The target is a LytTR family transcriptional regulator from Eubacteriales, possibly a single domain of the full protein.

Target sequence: MQLSALNGNKNDTLINVDFDEIIYFETSTIIHKVILHCKNRQVEFYSKMKDVENMIDERFCRCHNSFLINKDKIKEIDKKNRIVYMINGEECLVSTRGIKKLLNSEKEI

Starting binder, a 78-residue minibinder: QNEFERLKKQILQFIENNKPKEEFVDLLLKVLKIIKEKKLSPSKYAFNILQVMLIYLSGSEEEAIKFLKRMIKRLEKQ

Predicted complex (target, then binder):
């Protein structure tokens, strides 16, 4: 069993993930737990999403309370329904404020 | 090229915002130095470094230091 798939930092195991494979982070129903979505796997770790947001680089956008997305991995943005489609085929919601953040990014449009 | 500068910025911002113990600062800066000097790919280590900083913020400071020391040993063998 690969320990990198555990709850993250609880024991002596770090999660071995290439940063270029990260598609988005999602809040868990478990308090202070975050789900990391990569191309081919999901991994969970303990953290507040705000802490991740504050430490991670400008490629990532907090487009919704529940989602912190890698802008380089966006496939399509549906502004009307406020949904962003990621390259792994999954969807993330975009809040009204989040859509403004995505449109105001210096790397797009 | 931009990957290293992003990692460096991430680490420096963490240090500035959280003022961690001098030992942890020294270890973070050592990781940056090794990655640069050995021309290692920052993307392979960036999430591990993010995790270690999150562990430190959670209050598990000695555990974060232990993880970072282990990471340094592995980097030195590259």
């Amino acid at each position: 069993m690969q320990l990198s798939a555990l709850n993250g930092n609880k024991n002596d195991t770090l999660i071995n993930v290439d940063f270029d494979e990260i598609i988005y982070f999602e809040t868990s129903t478990i308090i202070h737990k975050v789900i990391l979505h990569c191309k081919n796997r999901q991994v969970e770790f303990y953290s507040k999403m705000k802490d991740v947001e504050n430490m991670i680089d400008e490629r990532f956008c907090r487009c919704h309370n529940s989602f912190l997305i890698n802008k380089d991995k966006i496939k399509e943005i549906d502004k009307k329904n406020r949904i962003v489609y990621m390259i792994n085929g999954e969807e993330c919601l975009v809040s009204t404020r989040g859509i403004k953040k995505l449109l105001n990014s210096e790397k797009e449009i | 090229q931009n990957e290293f500068e992003r990692l460096k910025k991430q680490i420096l911002q963490f240090i500035e915002n959280n003022k961690p113990k001098e030992e942890f600062v020294d270890l973070l800066l050592k990781v940056l130095k090794i990655i640069k000097e050995k021309k290692l790919s920052p993307s392979k280590y960036a999430f591990n470094i993010l995790q270690v900083m999150l562990i430190y913020l959670s209050g598990s400071e000695e555990e974060a230091i232990k993880f970072l020391k282990r990471m340094i040993k592995r980097l030195e063998k590259q």

Every structure, contact and effect on binding described here is a computational prediction, not a laboratory measurement.

### Variant 1: Q10E

The first mutation, Q10E, falls on helix 1 of the binder. In the starting design, which is also the first working design, the side chain of Q10 hydrogen-bonds to the backbone of target M55. The mutation keeps the side chain at nearly the same size but exchanges a neutral amide for a negatively charged carboxylate.

Q10E is predicted to be strongly damaging, and the starting design stays in place. The model gives no dependable bound arrangement for the variant, so the contacts of E10 cannot be read. A likely reason is that the charged group does not replace the amide in its hydrogen bond to M55.

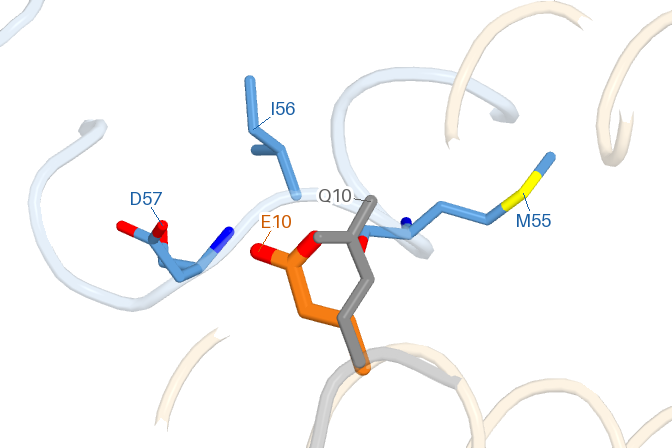
Close-up of Q10E laid onto the earlier design's pose, with the old side chain in gray, the new one in orange and target residues M55, I56 and D57 in blue. Throughout, dashed lines are the polar contacts of just the one model drawn; a bond that most other predictions lack is treated as absent in the text.

### Variant 2: E3Q + Q51K

This variant changes two helices. On helix 1, E3 forms a salt bridge with target R59 but also sits close to target D20, which carries the same negative charge. On helix 3, Q51 packs against target L14 and I15, and its side chain hydrogen-bonds to the backbone of I15. E3Q removes a charge, while Q51K replaces an amide with a longer, positively charged chain.

Together, the two mutations are expected to hurt binding badly, and the working design is unchanged. The predicted complex is too uncertain to show what Q3 or K51 touches. Losing the E3 charge and losing the Q51 amide could each contribute, and this pair cannot separate them.

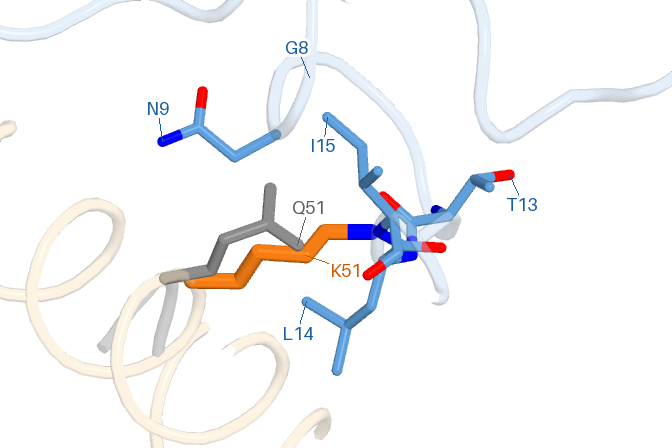
Close-up of Q51K laid onto the earlier design's pose, with target residues G8, N9, T13, L14 and I15.

### Variant 3: E63I + F67L

Both mutations lie on helix 4. E63 makes only light contact with target N9, K10, N11 and D12. F67, one turn further along, packs against target N11, D12, T13 and L14. E63I turns an acidic residue into a greasy one, and F67L replaces an aromatic ring with a smaller aliphatic side chain.

The pair is predicted to destabilize the complex severely, so neither mutation is carried forward. No trustworthy placement emerges for I63 or L67. The smaller side chain at 67 may fill its contact region less well, but the change at 63 could matter just as much.

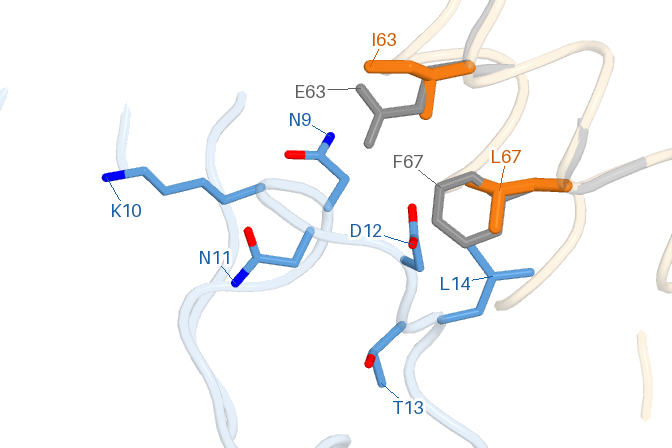
Close-up of F67L and E63I laid onto the earlier design's pose, with target residues N9, K10, N11, D12, T13 and L14.

### Variant 4: L54F + R70Y

L54, on helix 3, packs against target F45, S47, D51, V52 and M55. R70, on helix 4, uses its side chain to hydrogen-bond to the backbone of target D12. L54F puts a bulky aromatic ring in place of leucine, and R70Y exchanges a long, positively charged side chain for a neutral aromatic one.

This combination is predicted to be strongly damaging, and the working design remains the starting one. The model does not settle on a pose that would reveal the new contacts. Extra bulk at 54 and the lost positive charge at 70 are both plausible causes, with nothing here to divide the blame.

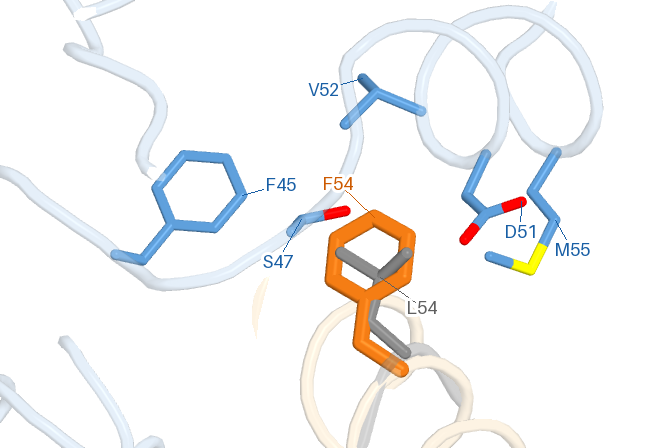
Close-up of L54F, with target residues F45, S47, D51, V52 and M55.

### Variant 5: L54I

Here L54 changes alone. In the working design it still packs against target F45, S47, D51, V52 and M55. Isoleucine has the same number of carbon atoms as leucine and is just as nonpolar, but it branches closer to the backbone.

L54I is predicted to be tolerated, with binding about the same as before. Without a gain, the working design keeps L54. I54 packs against target S47 and M55 only, and elsewhere binder R6 loses its packing against target D57. Similar size and greasiness probably explain why the change costs so little despite the shorter list of contacts.

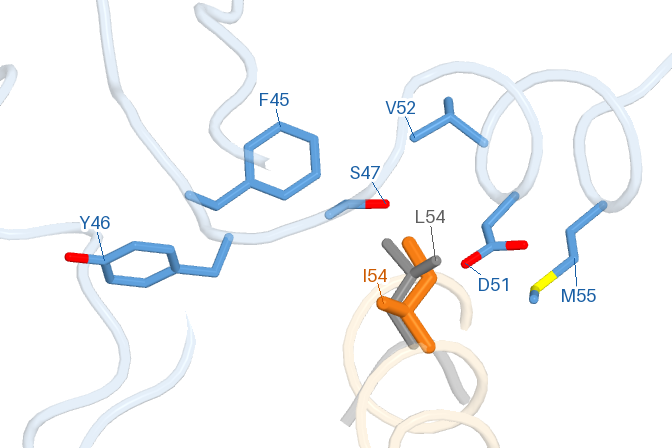
Close-up of L54I, with target residues F45, Y46, S47, D51, V52 and M55.

### Variant 6: M53F + L54R

Two neighbors on helix 3 change together. M53 packs against target M55, and L54 covers target F45, S47, D51, V52 and M55. M53F replaces a flexible side chain with a rigid aromatic ring, whereas L54R introduces a long, positively charged side chain where a nonpolar one was.

The double mutation is expected to hurt binding greatly, and the working design does not change. How F53 and R54 would meet the target is not reliably predicted. A charge placed among largely nonpolar neighbors is a reasonable suspect, although M53F is never separated from it.

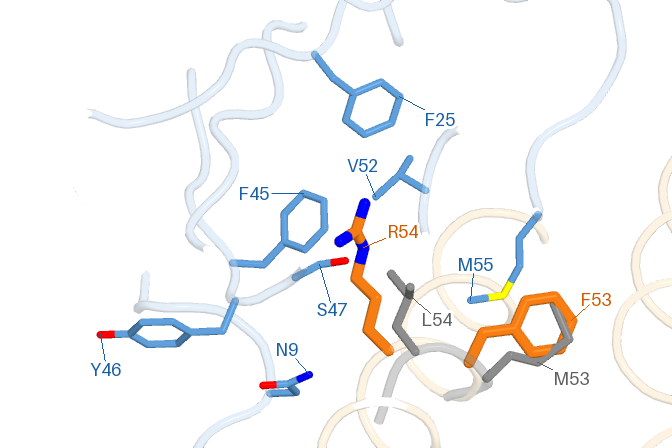
Close-up of L54R and M53F laid onto the earlier design's pose, with target residues N9, F25, F45, Y46, S47, V52 and M55.

### Variant 7: R6I + F67Y

On helix 1, R6 packs against target D57 and R59 and forms a salt bridge with target E58, though its positive charge also lies close to that of R59. On helix 4, F67 packs against target N11, D12, T13 and L14. R6I removes the charge and shortens the side chain. F67Y keeps the aromatic ring and adds a polar hydroxyl group.

The pair is predicted to destabilize the complex by a wide margin, leaving the working design as it was. The calculation yields no firm picture of I6 or Y67 at the interface. Isoleucine cannot form the salt bridge to E58, which may contribute, but the added hydroxyl at 67 cannot be excluded.

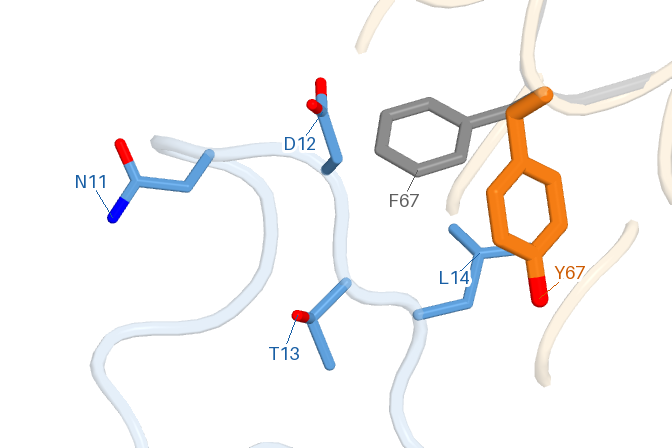
Close-up of F67Y laid onto the earlier design's pose, with target residues N11, D12, T13 and L14.

### Variant 8: Q10L + S43W

Q10 returns, this time with a nonpolar replacement. Its side chain hydrogen-bonds to the backbone of target M55. At the other site, on helix 3, S43 hydrogen-bonds to target D18, and its own backbone hydrogen-bonds to the backbone of target F19. S43W replaces one of the smallest side chains with the largest.

These mutations are predicted to be strongly damaging together, and the working design still has Q10 and S43. The modelled interface is not clear enough to assign contacts to L10 or W43. Leucine has no polar group to replace the amide, and tryptophan may be too large for a site occupied by serine; either could be responsible.

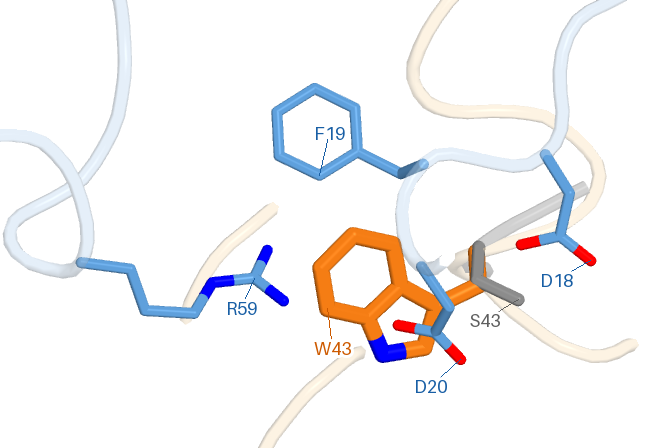
Close-up of S43W laid onto the earlier design's pose, with target residues D18, F19, D20 and R59.

### Variant 9: N48V + I55Y

Both mutations are on helix 3 and involve the same target residue. N48 packs against target L14, while I55 only grazes it. N48V replaces a polar amide with a nonpolar branched side chain, and I55Y replaces an aliphatic side chain with a larger aromatic one bearing a hydroxyl.

The combination is expected to hurt binding severely, so the working design stays put. There is no well-defined pose from which to read the contacts of V48 and Y55. The added size at 55 might disturb the surroundings, but the effect of N48V is mixed in and the cause remains open.

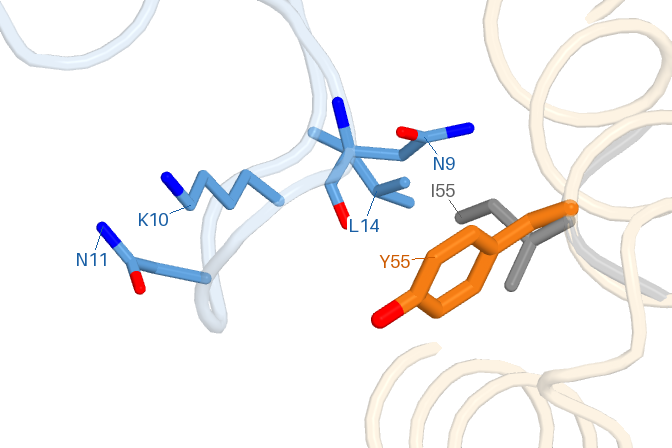
Close-up of I55Y laid onto the earlier design's pose, with target residues N9, K10, N11 and L14.

### Variant 10: E63A

Position 63 is now changed on its own. E63 sits on helix 4 and lightly touches target N9, K10, N11 and D12. Alanine removes the negative charge along with most of the side chain.

E63A is predicted to be strongly damaging even as a single mutation, and the working design keeps E63. The model offers no reliable view of the altered interface. Such slight contacts in the working design do not explain so large an effect.

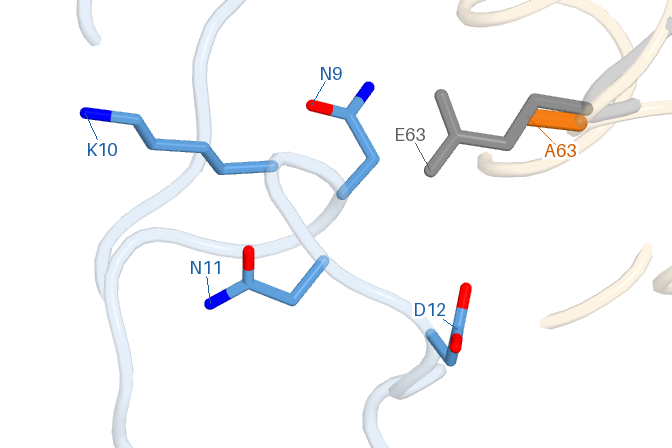
Close-up of E63A laid onto the earlier design's pose, with target residues N9, K10, N11 and D12.

### Variant 11: Q51K

Q51K appears again, now without E3Q. Q51 packs against target L14 and I15, and its side chain hydrogen-bonds to the backbone of I15.

Alone, Q51K is predicted to destabilize the complex strongly, and Q51 is retained. The mutation is therefore enough by itself to produce a large predicted loss, though this does not show that E3Q is harmless. Where K51 would sit is not resolved with any certainty. Lysine lacks the amide and brings a positive charge, which probably makes it a poor substitute here.

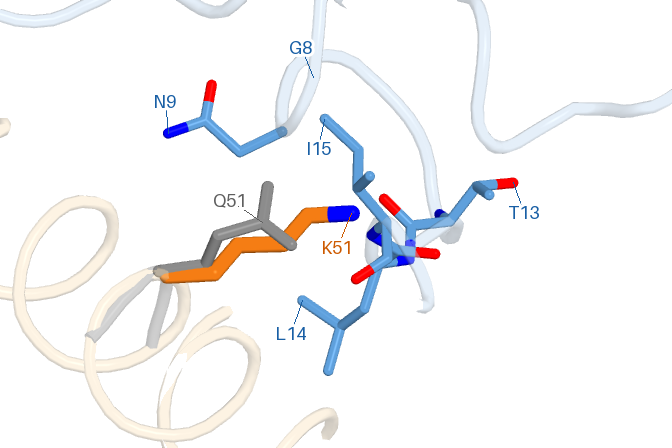
Close-up of Q51K laid onto the earlier design's pose, with target residues G8, N9, T13, L14 and I15.

### Variant 12: A46Y + L50H

A46 and L50 lie one turn apart on helix 3. A46 packs against target F19, and L50 packs against target M55. A46Y greatly enlarges a small side chain, while L50H replaces a nonpolar side chain with a polar ring.

The pair is expected to hurt binding badly, and neither mutation enters the working design. The new contacts remain unknown because the predicted pose is unreliable. Tyrosine may be too bulky at 46, and histidine is less suited than leucine to packing against methionine, but the two effects cannot be told apart.

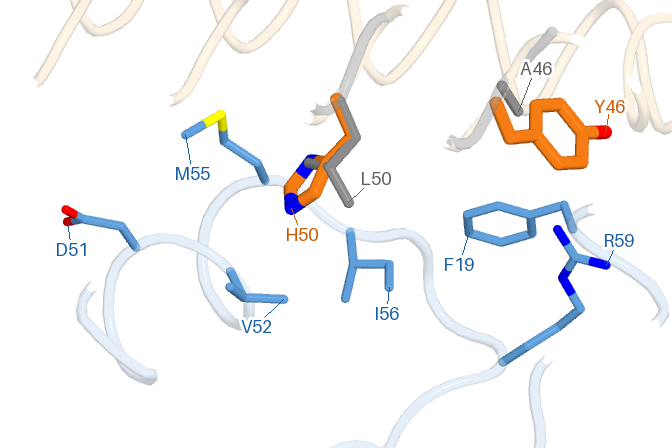
Close-up of L50H and A46Y laid onto the earlier design's pose, with target residues F19, D51, V52, M55, I56 and R59.

### Variant 13: M71L

M71 lies on helix 4, where it makes only marginal contact with target L14. Leucine is also nonpolar, but it is branched and less flexible.

M71L is predicted to be advantageous, and it becomes part of the working design. L71 packs against target L14. Nearby, the side chains of binder N48 and Q51 gain hydrogen bonds to the backbones of target I15 and T13, respectively. Some packing disappears: F47 against I22, and both Q51 and V52 against L14. The firmer nonpolar contact between L71 and L14 is a likely contributor to the gain.

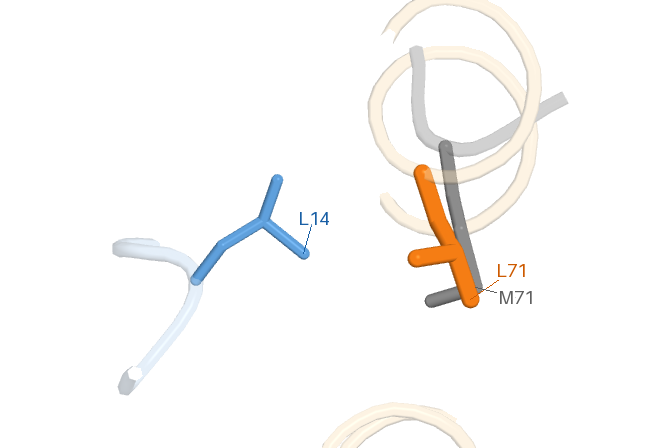
Close-up of M71L, with target residue L14.

### Variant 14: E3N + R6Y

Starting from the design with M71L, this variant changes two positions on helix 1. E3 lies close to target D20, a like charge. R6 packs against target D57 and R59 and forms a salt bridge with E58, but it also sits near the like charge of R59. E3N and R6Y both replace charged side chains with neutral ones.

Together they are predicted to stabilize the complex, and both are carried forward. N3 hydrogen-bonds to target D20 and R59, while Y6 packs against D57, E58 and R59. Binder K9 gains a salt bridge with E58, and S43 gains packing against D20. Relief from two like-charge pairings may underlie the improvement, but the share due to each mutation is unknown.

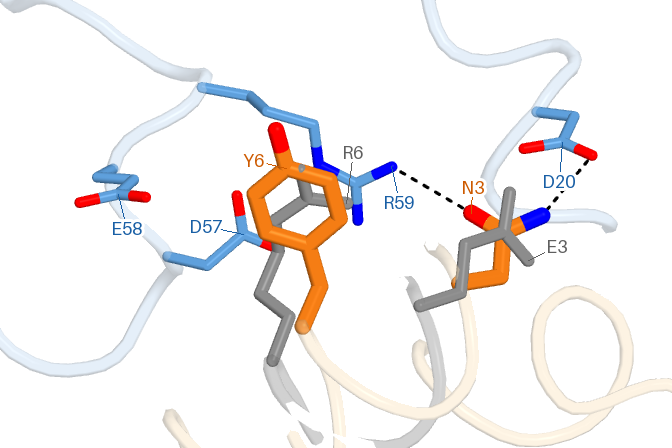
Close-up of R6Y and E3N, with target residues D20, D57, E58 and R59.

### Variant 15: E63I + R74I

Two helix 4 residues change in the updated working design. E63 now has no lasting contact with the target, and R74 packs against target L14. Both mutations replace a charged side chain with isoleucine.

The pair is predicted to be damaging, though not as drastically as the variants whose poses could not be resolved. The working design keeps E63 and R74. I63 still touches nothing steadily, and I74 loses the contact with L14. Elsewhere, Q10 loses its hydrogen bond to the backbone of M55, N48 its packing against L14, and L50 its packing against I56, while L54 gains packing against S47 and M55. Isoleucine's shorter reach at 74 may play a part, but E63I is not excluded.

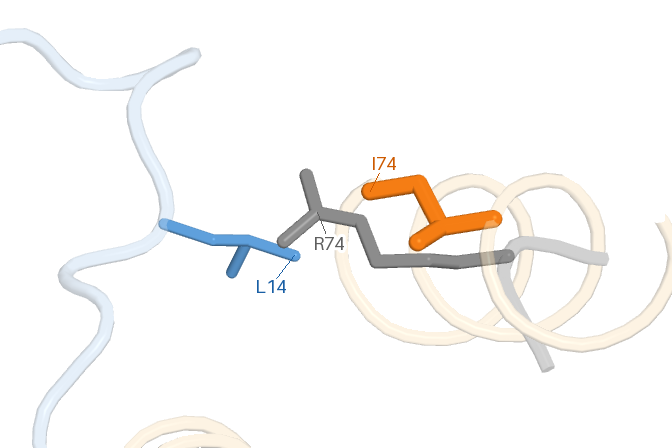
Close-up of R74I, with target residue L14.

### Variant 16: K9R + Q13K

Both mutations are on helix 1. K9 forms a salt bridge with target E58, whereas Q13 has no steady contact with the target. K9R preserves the positive charge, and Q13K adds one.

This pair is expected to help, and the working design takes up both mutations. R9 keeps the salt bridge with E58, and K13 remains without a steady target contact. Since the listed contacts are the same as before, they do not explain the gain or show which mutation matters more.

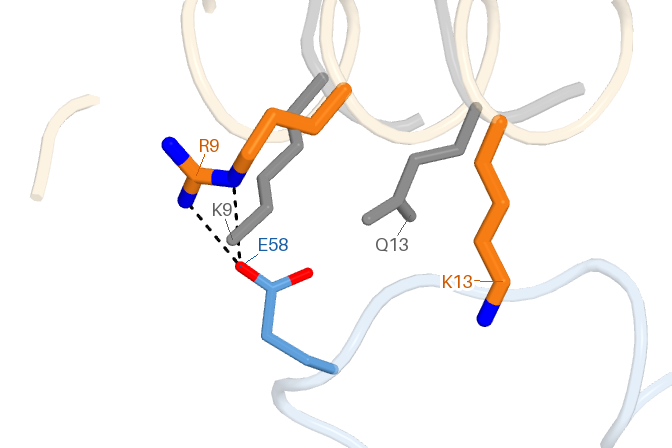
Close-up of K9R and Q13K, with target residue E58.

### Variant 17: A46N

A46, on helix 3, packs against target F19. Asparagine is larger than alanine and carries a polar amide.

A46N is predicted to be damaging, so the working design retains A46. N46 still packs against F19, which means the loss does not come from a missing contact. The added size or polarity may suit this site poorly, though the contacts alone do not settle it.

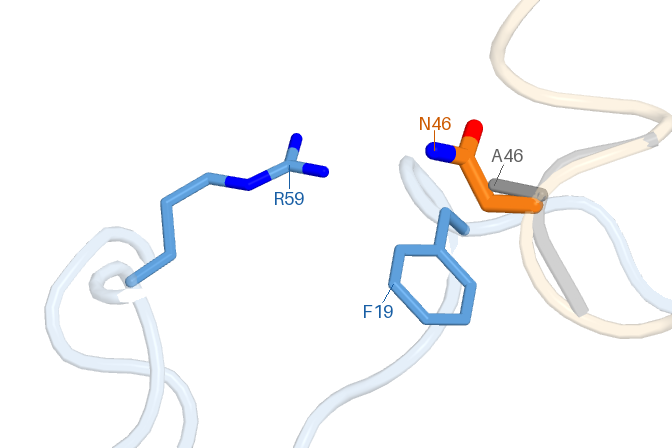
Close-up of A46N, with target residues F19 and R59.

### The final design

The best design overall is the one reached with K9R + Q13K. It carries E3N, R6Y, K9R, Q13K and M71L, and its predicted binding is far better than that of the starting design.

Final binder: QNNFEYLKRQILKFIENNKPKEEFVDLLLKVLKIIKEKKLSPSKYAFNILQVMLIYLSGSEEEAIKFLKRLIKRLEKQ

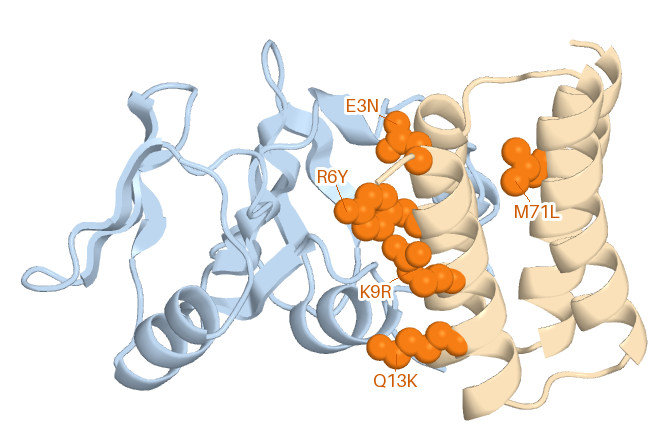
The whole final complex, with the target in pale blue, the binder in pale orange and the side chains that differ from the start shown as orange spheres.

### What this target wants from a binder

The predictions favor a nonpolar center on helix 3. F47 packs against target I15, V17, F19, F25, L36 and F45, while L50, M53, L54 and L57 cover the region around D51, V52, M55 and I56. At 54, isoleucine is tolerated; phenylalanine and arginine appear only in strongly damaging pairs, so their own effects remain uncertain.

Around this center, the predictions favor amides that reach the target's backbone: Q10 at M55, and Q51 at T13 and I15. Q10E and Q51K are each strongly damaging alone, so a charge is best avoided at either position. Small residues are favored at 43 and 46, close to D18 and F19. A46N is damaging alone, while the larger aromatic residues at these positions were tried only in pairs.

Near D20, D57, E58 and R59, the favored helix 1 combination is neutral N3 and Y6 with a positive residue at 9. It avoids placing like charges together and keeps a salt bridge to E58. On helix 4, leucine at 71 is favored against L14, and F67, R70 and R74 are best kept, although changes to those three were tested only in pairs. E63 also deserves caution: its removal is strongly damaging in the starting design, for reasons the contacts do not reveal.